Mutating a minibinder against a Flavobacteriaceae IPExxxVDY family protein

The binder was modelled over a surface formed mainly by one helix of the target and the loop that follows it, with a mix of aromatic, aliphatic and polar side chains. The target was an IPExxxVDY family protein from a Flavobacteriaceae bacterium, possibly a single domain of it, and the binder was a helical 63-residue miniprotein.

Target sequence: MGQKIYHLEVEEYPVEEYWMAVHSPVEAHQIAFYINQHSSILLKRSQKDLENIRKQGPFQLFEWEDLYTDTKCLLLSNKTIEEKSSPLSKNGTLFELPERNEVSLFTEFKQTDFFIKSTENTLLTTLQNKLRKWPLISMCYRISLEKISSQSNQILE

Starting binder: NSWDRIVNAEGKTEAEVYDEVFDLLKEKDLERAREIVNESLLEPSMREFFIAHINMVEERLAQ

A model of the two together, with the target as the first chain:
């Protein structure tokens, strides 16, 4: 009479965090409007812009949430122009020369223009299919959580 | 940041107008949303943006 030894299983909660990358020359608000026009959600620009892990920014955030279904969607700009003082201006007290650099929200993904995150896999698949029909989207594709999670918790805190 | 710019006679910022319009869109109160947009000193592109969203929600409701 053998007994199976059952491990007390670490609960494998479904990770409610699904990501895709979007490459497009358009502005974030144009992507948000296209999504709003072709889906059942309504992305709204957040008053809170994002910073990357080096405190560079600002990066635009659009968000939508349905409290009844506990579903959420984010659209994030991954690129912005940061203005800062040049090293020469630290030594030159008479003039400050601003320096403008393109920076990324997710520093490991410098080529990506936008990210879309959702708590619902089906919603993200629907949005991916809609975006692929728009000629102004160069590419959009899923990103594994393993590739993005190292920074996302700090950025979206 | 243009979000802090005062855009109506009540002293509301652009950020406050943006939130209010979108809250009204979610509530489907399109008449009030249009009224707020018309009463606000918005850049033409932002005005067009709000009007486009109001029209989009109106079309959803008509279906």
């Amino acid at each position: 009479m053998g007994q199976k030894i059952y491990h007390l299983e670490v609960e494998e909660y479904p990770v409610e965090e699904y990501w895709m990358a979007v490459h497009s020359p358009v502005e974030a608000h144009q992507i948000a409007f296209y999504i709003n026009q072709h889906s059942s959600i309504l992305l709204k620009r957040s008053q809170k812009d994002l910073e990357n892990i080096r405190k560079q920014g600002p990066f635009q955030l659009f968000e939508w949430e349905d409290l009844y279904t506990d579903t959420k969607c984010l659209l994030l700009s991954n690129k912005t122009i940061e203005e800062k003082s040049s090293p020469l201006s630290k030594n030159g007290t008479l003039f400050e020369l601003p320096e403008r650099n393109e920076v990324s929200l997710f520093t490991e993904f410098k080529q990506t223009d936008f990210f879309i995150k959702s708590t619902e896999n089906t919603l993200l698949t629907t949005l991916q299919n809609k975006l692929r029909k728009w000629p102004l989207i160069s590419m959009c594709y899923r990103i594994s959580l393993e590739k993005i999670s190292s920074q996302s918790n700090q950025i979206l805190e | 940041n243009s979000w802090d710019r005062i855009v109506n006679a009540e002293g509301k910022t652009e950020a406050e107008v943006y939130d209010e319009v979108f809250d009204l869109l979610k509530e489907k109160d399109l008449e009030r949303a249009r009224e707020i947009v018309n009463e606000s000193l918005l850049e033409p592109s932002m005005r067009e943006f709000f009007i486009a969203h109001i029209n989009m929600v109106e079309e959803r409701l008509a279906q």

All structures and all shifts in binding described here came from computation, and none was checked by experiment. Each step mutated the parent sequence, meaning the best design up to that point, and was compared with it. Mutated positions always belong to the binder.

Step 1. With Ala15 to Thr, in helix 1, the binder was predicted to grip the target less well. Ala15 had made a backbone hydrogen bond with target Gln47, and the variant could not be placed reliably. A larger, branched side chain may have fitted poorly so near the target loop. The parent sequence was kept.

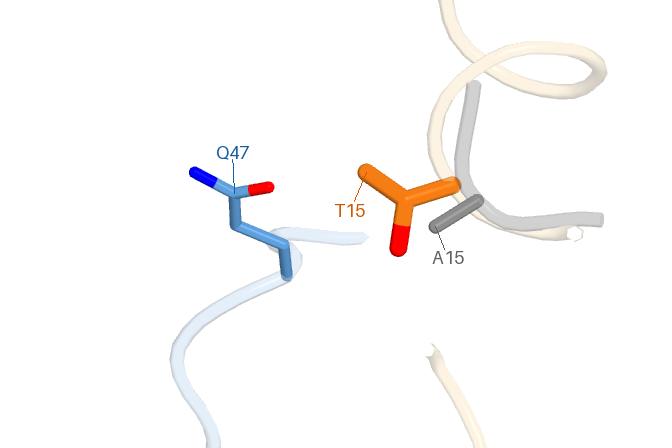
Ala15 to Thr beside target Gln47, with the old side chain in gray, the new one in orange and target residues in blue. The close-ups each come from a single predicted structure, whose polar contacts are dashed; the text follows the consensus of the predictions, so the two can differ.

Step 2. The computed reading of Lys26 to Arg, in helix 1, was probably no real difference in affinity. Lysine had grazed target Glu65, while arginine brushed Leu42, Trp64 and Glu65. Binder His53 also gained contact with target Asn36. The mutation preserved the positive charge at a peripheral position and was not adopted.

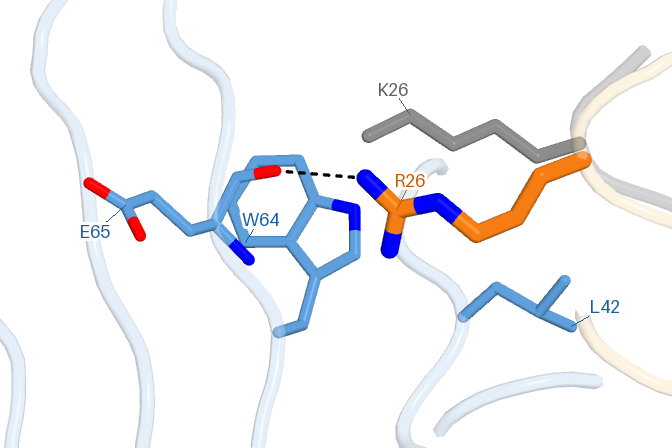
Lys26 to Arg near target Leu42, Trp64 and Glu65.

Step 3. For Ala15 to Pro and Asp19 to Met in helix 1, together with Ala52 to Ile in helix 3, the predicted outcome was a large loss. In the parent sequence, Ala15 and Asp19 had hydrogen-bonded to target Gln47, Asp19 had formed a salt bridge with target Lys44, and Ala52 had rested against target Phe33. No dependable complex emerged. Proline removes a backbone hydrogen-bond donor, methionine lacks the charge and isoleucine adds bulk, but these effects could not be separated. All were discarded.

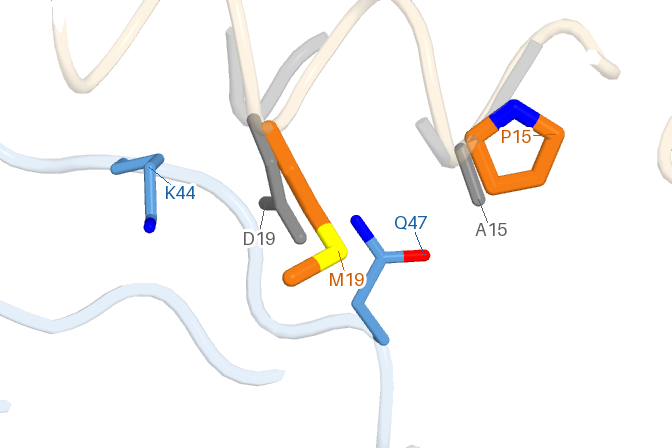
Asp19 to Met and Ala15 to Pro near target Lys44 and Gln47, with the variant laid onto the earlier pose.

Step 4. Modelled binding for the variant combining Ser45 to Lys, Phe50 to Leu and Ala52 to Gly, all in helix 3, was stronger than for the parent sequence. Lys45 formed a salt bridge with target Glu27, where serine had made no lasting contact. Position 50 stayed off the interface, and Gly52 only skimmed target Phe33. Binder Phe49 gained contact with target His29, and His53 with Asn36, while binder Arg60 exchanged a hydrogen bond to the backbone of Ile41 for one to that of Gln37. Helix 3 may have settled differently, though no single mutation could be credited. This variant became the parent sequence.

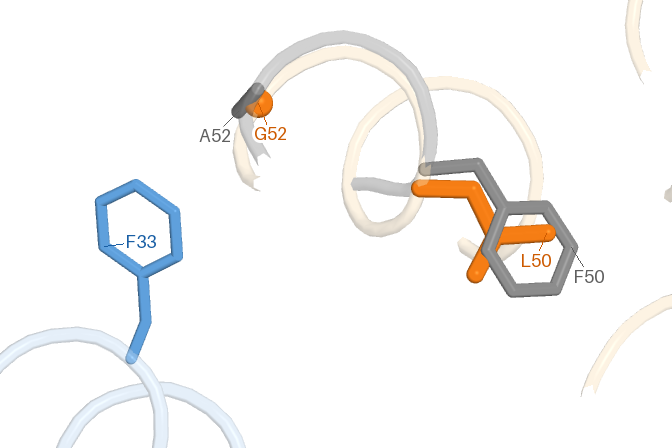
Ala52 to Gly and Phe50 to Leu, shown with target Phe33.

Step 5. The Trp3 to Leu variant, altered in the loop near the binder's N-terminus, had lower predicted affinity than the parent sequence. Tryptophan had lain against target Gln47, whereas leucine held no persistent contact. The large ring probably supplied reach that leucine lacked. Trp3 stayed.

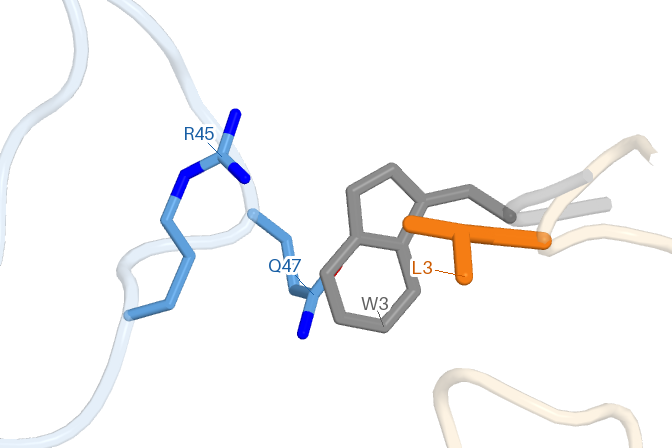
Trp3 to Leu near target Arg45 and Gln47.

Step 6. With Asp19 to Asn, the binder's computed grip was far weaker. Aspartate had paired with target Lys44 and hydrogen-bonded to Gln47, and the variant found no trustworthy placement. Asparagine is nearly the same shape but neutral, which suggested that the negative charge mattered. Asp19 was retained.

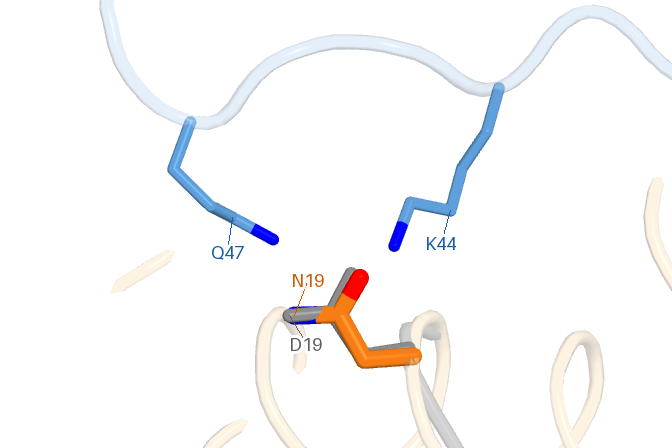
Asp19 to Asn near target Lys44 and Gln47, with the variant laid onto the earlier pose.

Step 7. The prediction for Phe22 to Pro, in helix 1, was a probable loss in affinity. Phenylalanine had leaned on target Lys44. The variant bound in a different orientation, with proline against target Phe33, Asn36 and Leu42. Removing the ring and placing proline within a helix could both have disturbed the original fit. The mutation was dropped.

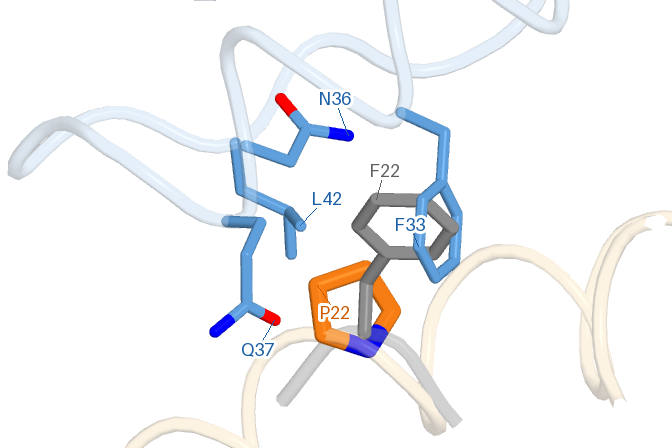
Phe22 to Pro near target Phe33, Asn36, Gln37 and Leu42, with the old binder laid onto the new pose.

Step 8. The modelled outcome of Asp19 to Thr for target engagement was a loss. Threonine kept the hydrogen bond to target Gln47 but gave up the salt bridge to Lys44, which paired with binder Asp23 instead. Binder Arg60 also lost side-chain contact with target Gln37. The substitute bridge might explain why this was milder than step 6, but aspartate remained the choice at position 19.

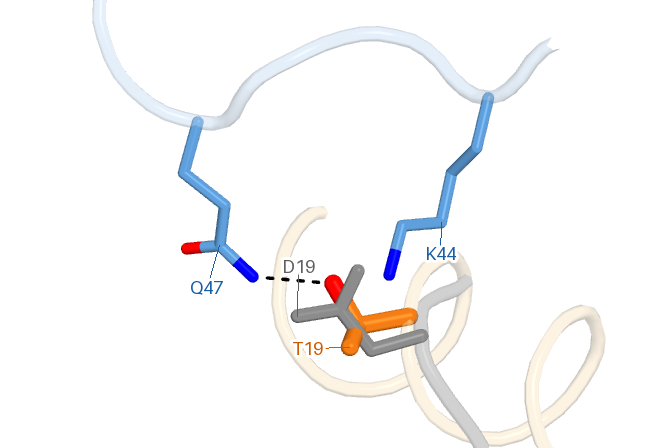
Asp19 to Thr beside target Lys44 and Gln47.

Step 9. Predicted binding for the Met56 to Glu variant, in helix 3, was far weaker than for the parent sequence. Methionine had nestled against target Asn36 and Gln37, and with glutamate the binder's position became uncertain. Although those target residues are polar, covering them with a carboxylate probably meant shedding water without gaining a countercharge. Met56 stayed.

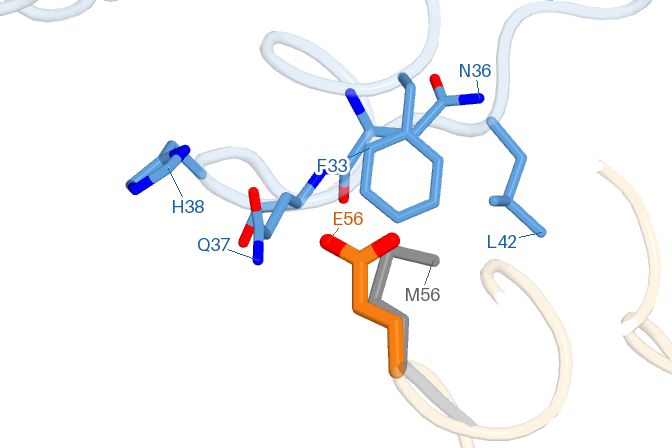
Met56 to Glu near target Phe33, Asn36, Gln37, His38 and Leu42, with the variant laid onto the earlier pose.

Step 10. The Ala15 to Asn variant had much lower computed affinity than the parent sequence. Alanine had by then only grazed target Gln47, and asparagine hydrogen-bonded to it. However, binder Arg60 lost both its side-chain contact with target Gln37 and its hydrogen bond to that residue's backbone. Accommodating a larger residue may have shifted the binder at the expense of distant contacts. Ala15 was kept.

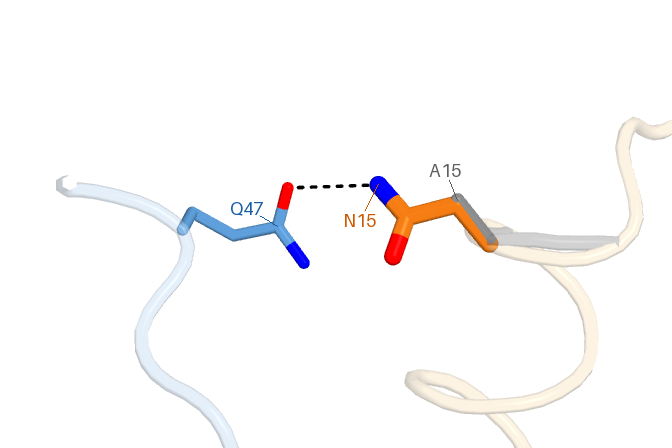
Ala15 to Asn beside target Gln47, with the old binder laid onto the new pose.

Step 11. With Phe22 to Val, the binder was expected to hold the target far less well. The ring had rested against target Lys44, and the variant yielded no convincing complex. Valine is also hydrophobic, but was probably too short to cover the same surface. It was not carried forward.

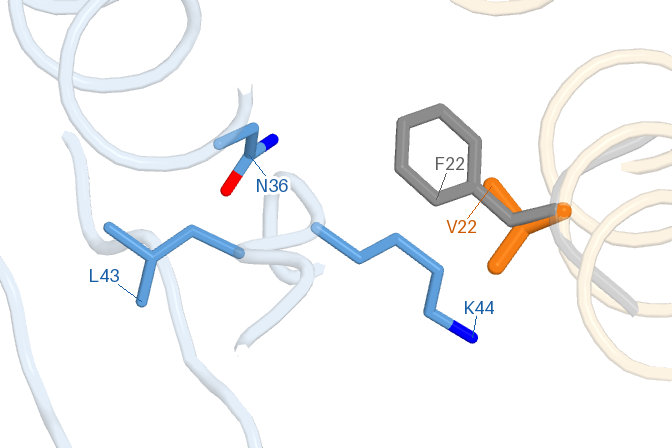
Phe22 to Val near target Asn36, Leu43 and Lys44, with the variant laid onto the earlier pose.

Step 12. The calculations on His53 to Asn, in helix 3, pointed to a large gain in affinity. Asparagine preserved the contact with target Phe33 and the hydrogen bond to Asn36, without pressing against Asn36 as histidine had. Binder Phe22 gained contact with target Leu43, and binder Lys45 with Glu27 and His29, although Arg60 lost side-chain contact with target Gln37. The smaller amide may have let both helices seat more closely. This became the parent sequence.

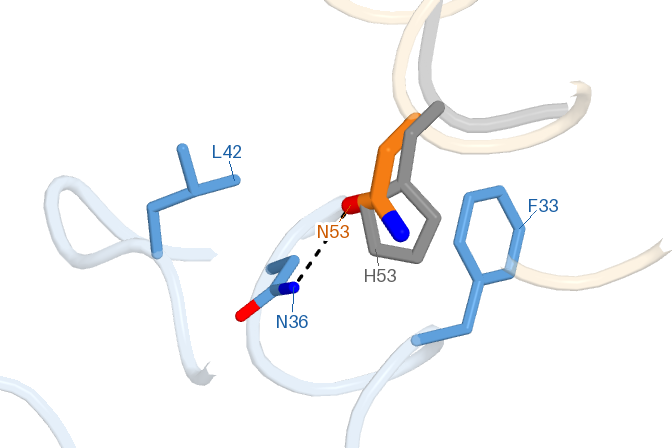
His53 to Asn near target Phe33, Asn36 and Leu42.

Step 13. The predicted outcome of Phe22 to Leu was a large loss of engagement. Phenylalanine had spanned target Leu42, Leu43 and Lys44, and the leucine variant could not be positioned with any assurance. Taken with proline and valine, this suggested that the site needed the size or flatness of an aromatic ring. Phe22 stayed.

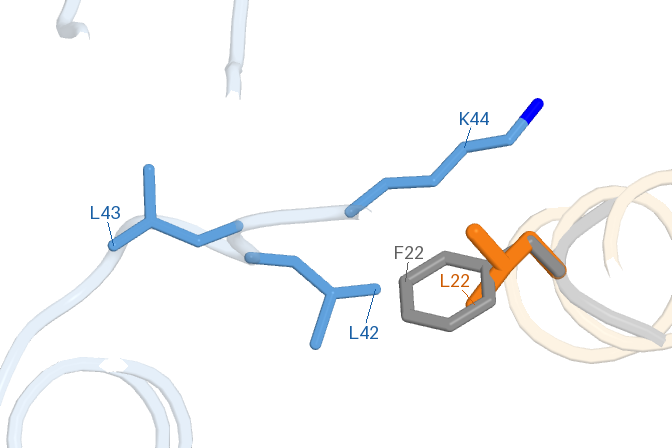
Phe22 to Leu near target Leu42, Leu43 and Lys44, with the variant laid onto the earlier pose.

Step 14. Computed binding for the Val57 to Leu variant, in helix 3, was stronger than for the parent sequence. Neither side chain made sustained contact with the target. Neighbouring Met56 gained contact with target Phe33, while binder Ala15 eased away from Gln47. Leucine suits helices better than valine and may have steadied this one, but that explanation was indirect. The mutation joined the parent sequence.

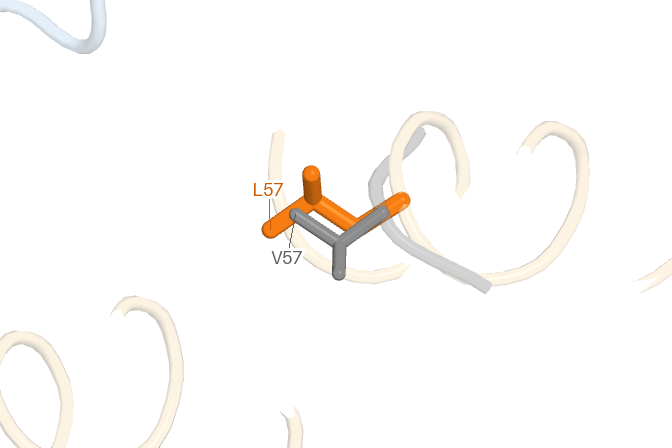
Val57 to Leu, with no target residue close enough to be drawn.

Step 15. The variant combining Lys26 to Leu, Glu48 to Asn and Asn53 to Glu had far lower predicted affinity than the parent sequence. Lys26 had skimmed target Leu42. On helix 3, Glu48 had hydrogen-bonded to target His29, and Asn53 had touched Phe33 and hydrogen-bonded to Asn36. The variant had no reliable binding mode. A charge beside the Phe33 ring was one plausible cause, but no mutation was isolated and none was kept.

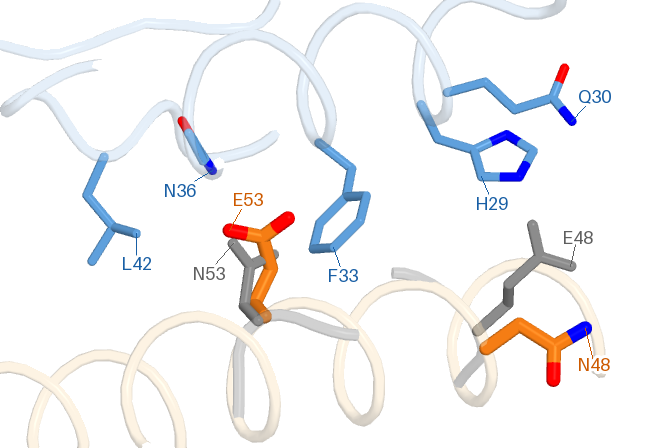
Asn53 to Glu and Glu48 to Asn near target His29, Gln30, Phe33, Asn36 and Leu42, with the variant laid onto the earlier pose.

Step 16. With Lys45 to Ala, the binder's modelled grip was about the same. Alanine still touched target His29 but lost all contact with Glu27, including the salt bridge. That pair therefore seemed to contribute little here, a reason not to credit it with the gain in step 4. The parent sequence kept Lys45.

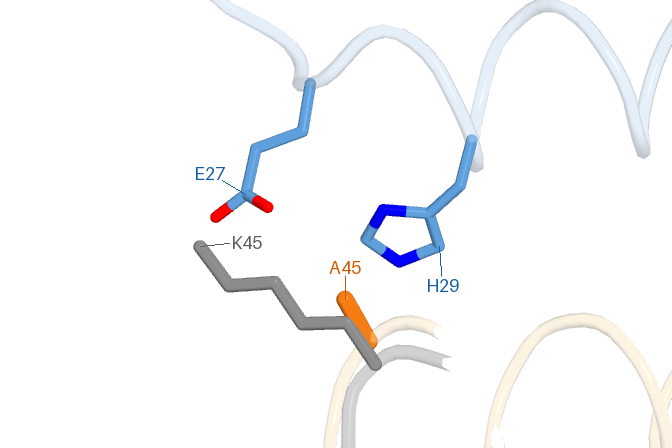
Lys45 to Ala beside target Glu27 and His29.

Step 17. The prediction for Gly52 to Ser was probably no real change in affinity. Serine sat against target Phe33, which glycine had only brushed. There appeared to be room for a small side chain, but no clear reward for adding one. Gly52 remained.

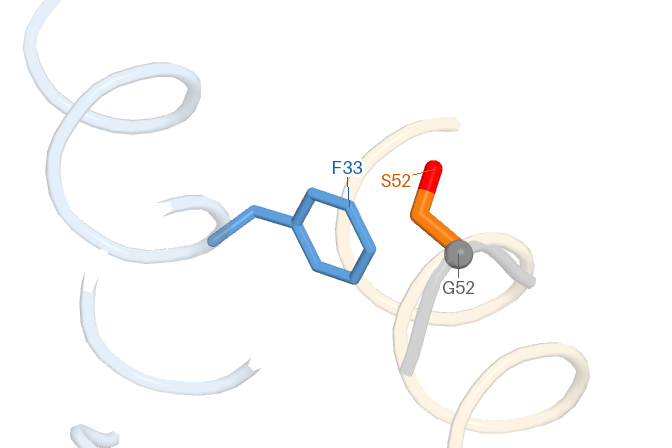
Gly52 to Ser beside target Phe33.

The best design was the one from step 14, carrying Ser45 to Lys, Phe50 to Leu, Ala52 to Gly, His53 to Asn and Val57 to Leu. It was predicted to bind far better than the starting binder, with a confidently modelled interface.

Final binder: NSWDRIVNAEGKTEAEVYDEVFDLLKEKDLERAREIVNESLLEPKMREFLIGNINMLEERLAQ

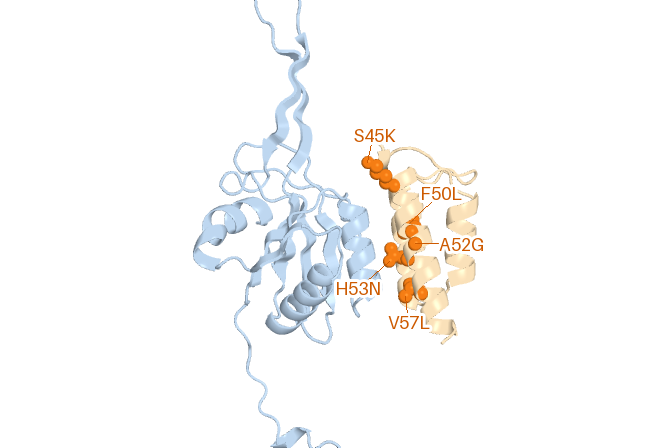
The final complex, with the target in pale blue, the binder in pale orange and side chains differing from the start as orange spheres.

Along the target loop, the predictions favored an aromatic ring at binder position 22 over Leu42, Leu43 and Lys44, and a negative charge at position 19 facing Lys44 and Gln47. They also preferred tryptophan to leucine at position 3 and a small alanine at position 15.

Against the target helix, they favored a compact, neutral amide at binder position 53 beside Phe33 and Asn36, with uncharged methionine at 56 and a supporting leucine at 57. Glycine or serine served at 52, and lysine or alanine at 45. Binder Tyr18 against target Lys44 and Arg45, Phe49 against His29, Ala32, Phe33 and Phe62, and Arg60 along the backbone of Asn36, Gln37 and Ser39 also carried the modelled interface, but were never mutated.

The predictions argued against enlarging position 15, neutralizing position 19, replacing the ring at 22 with an aliphatic side chain, or putting an acid at 56. They gave no reason to trade the overall fit of the helices for an extra local hydrogen bond.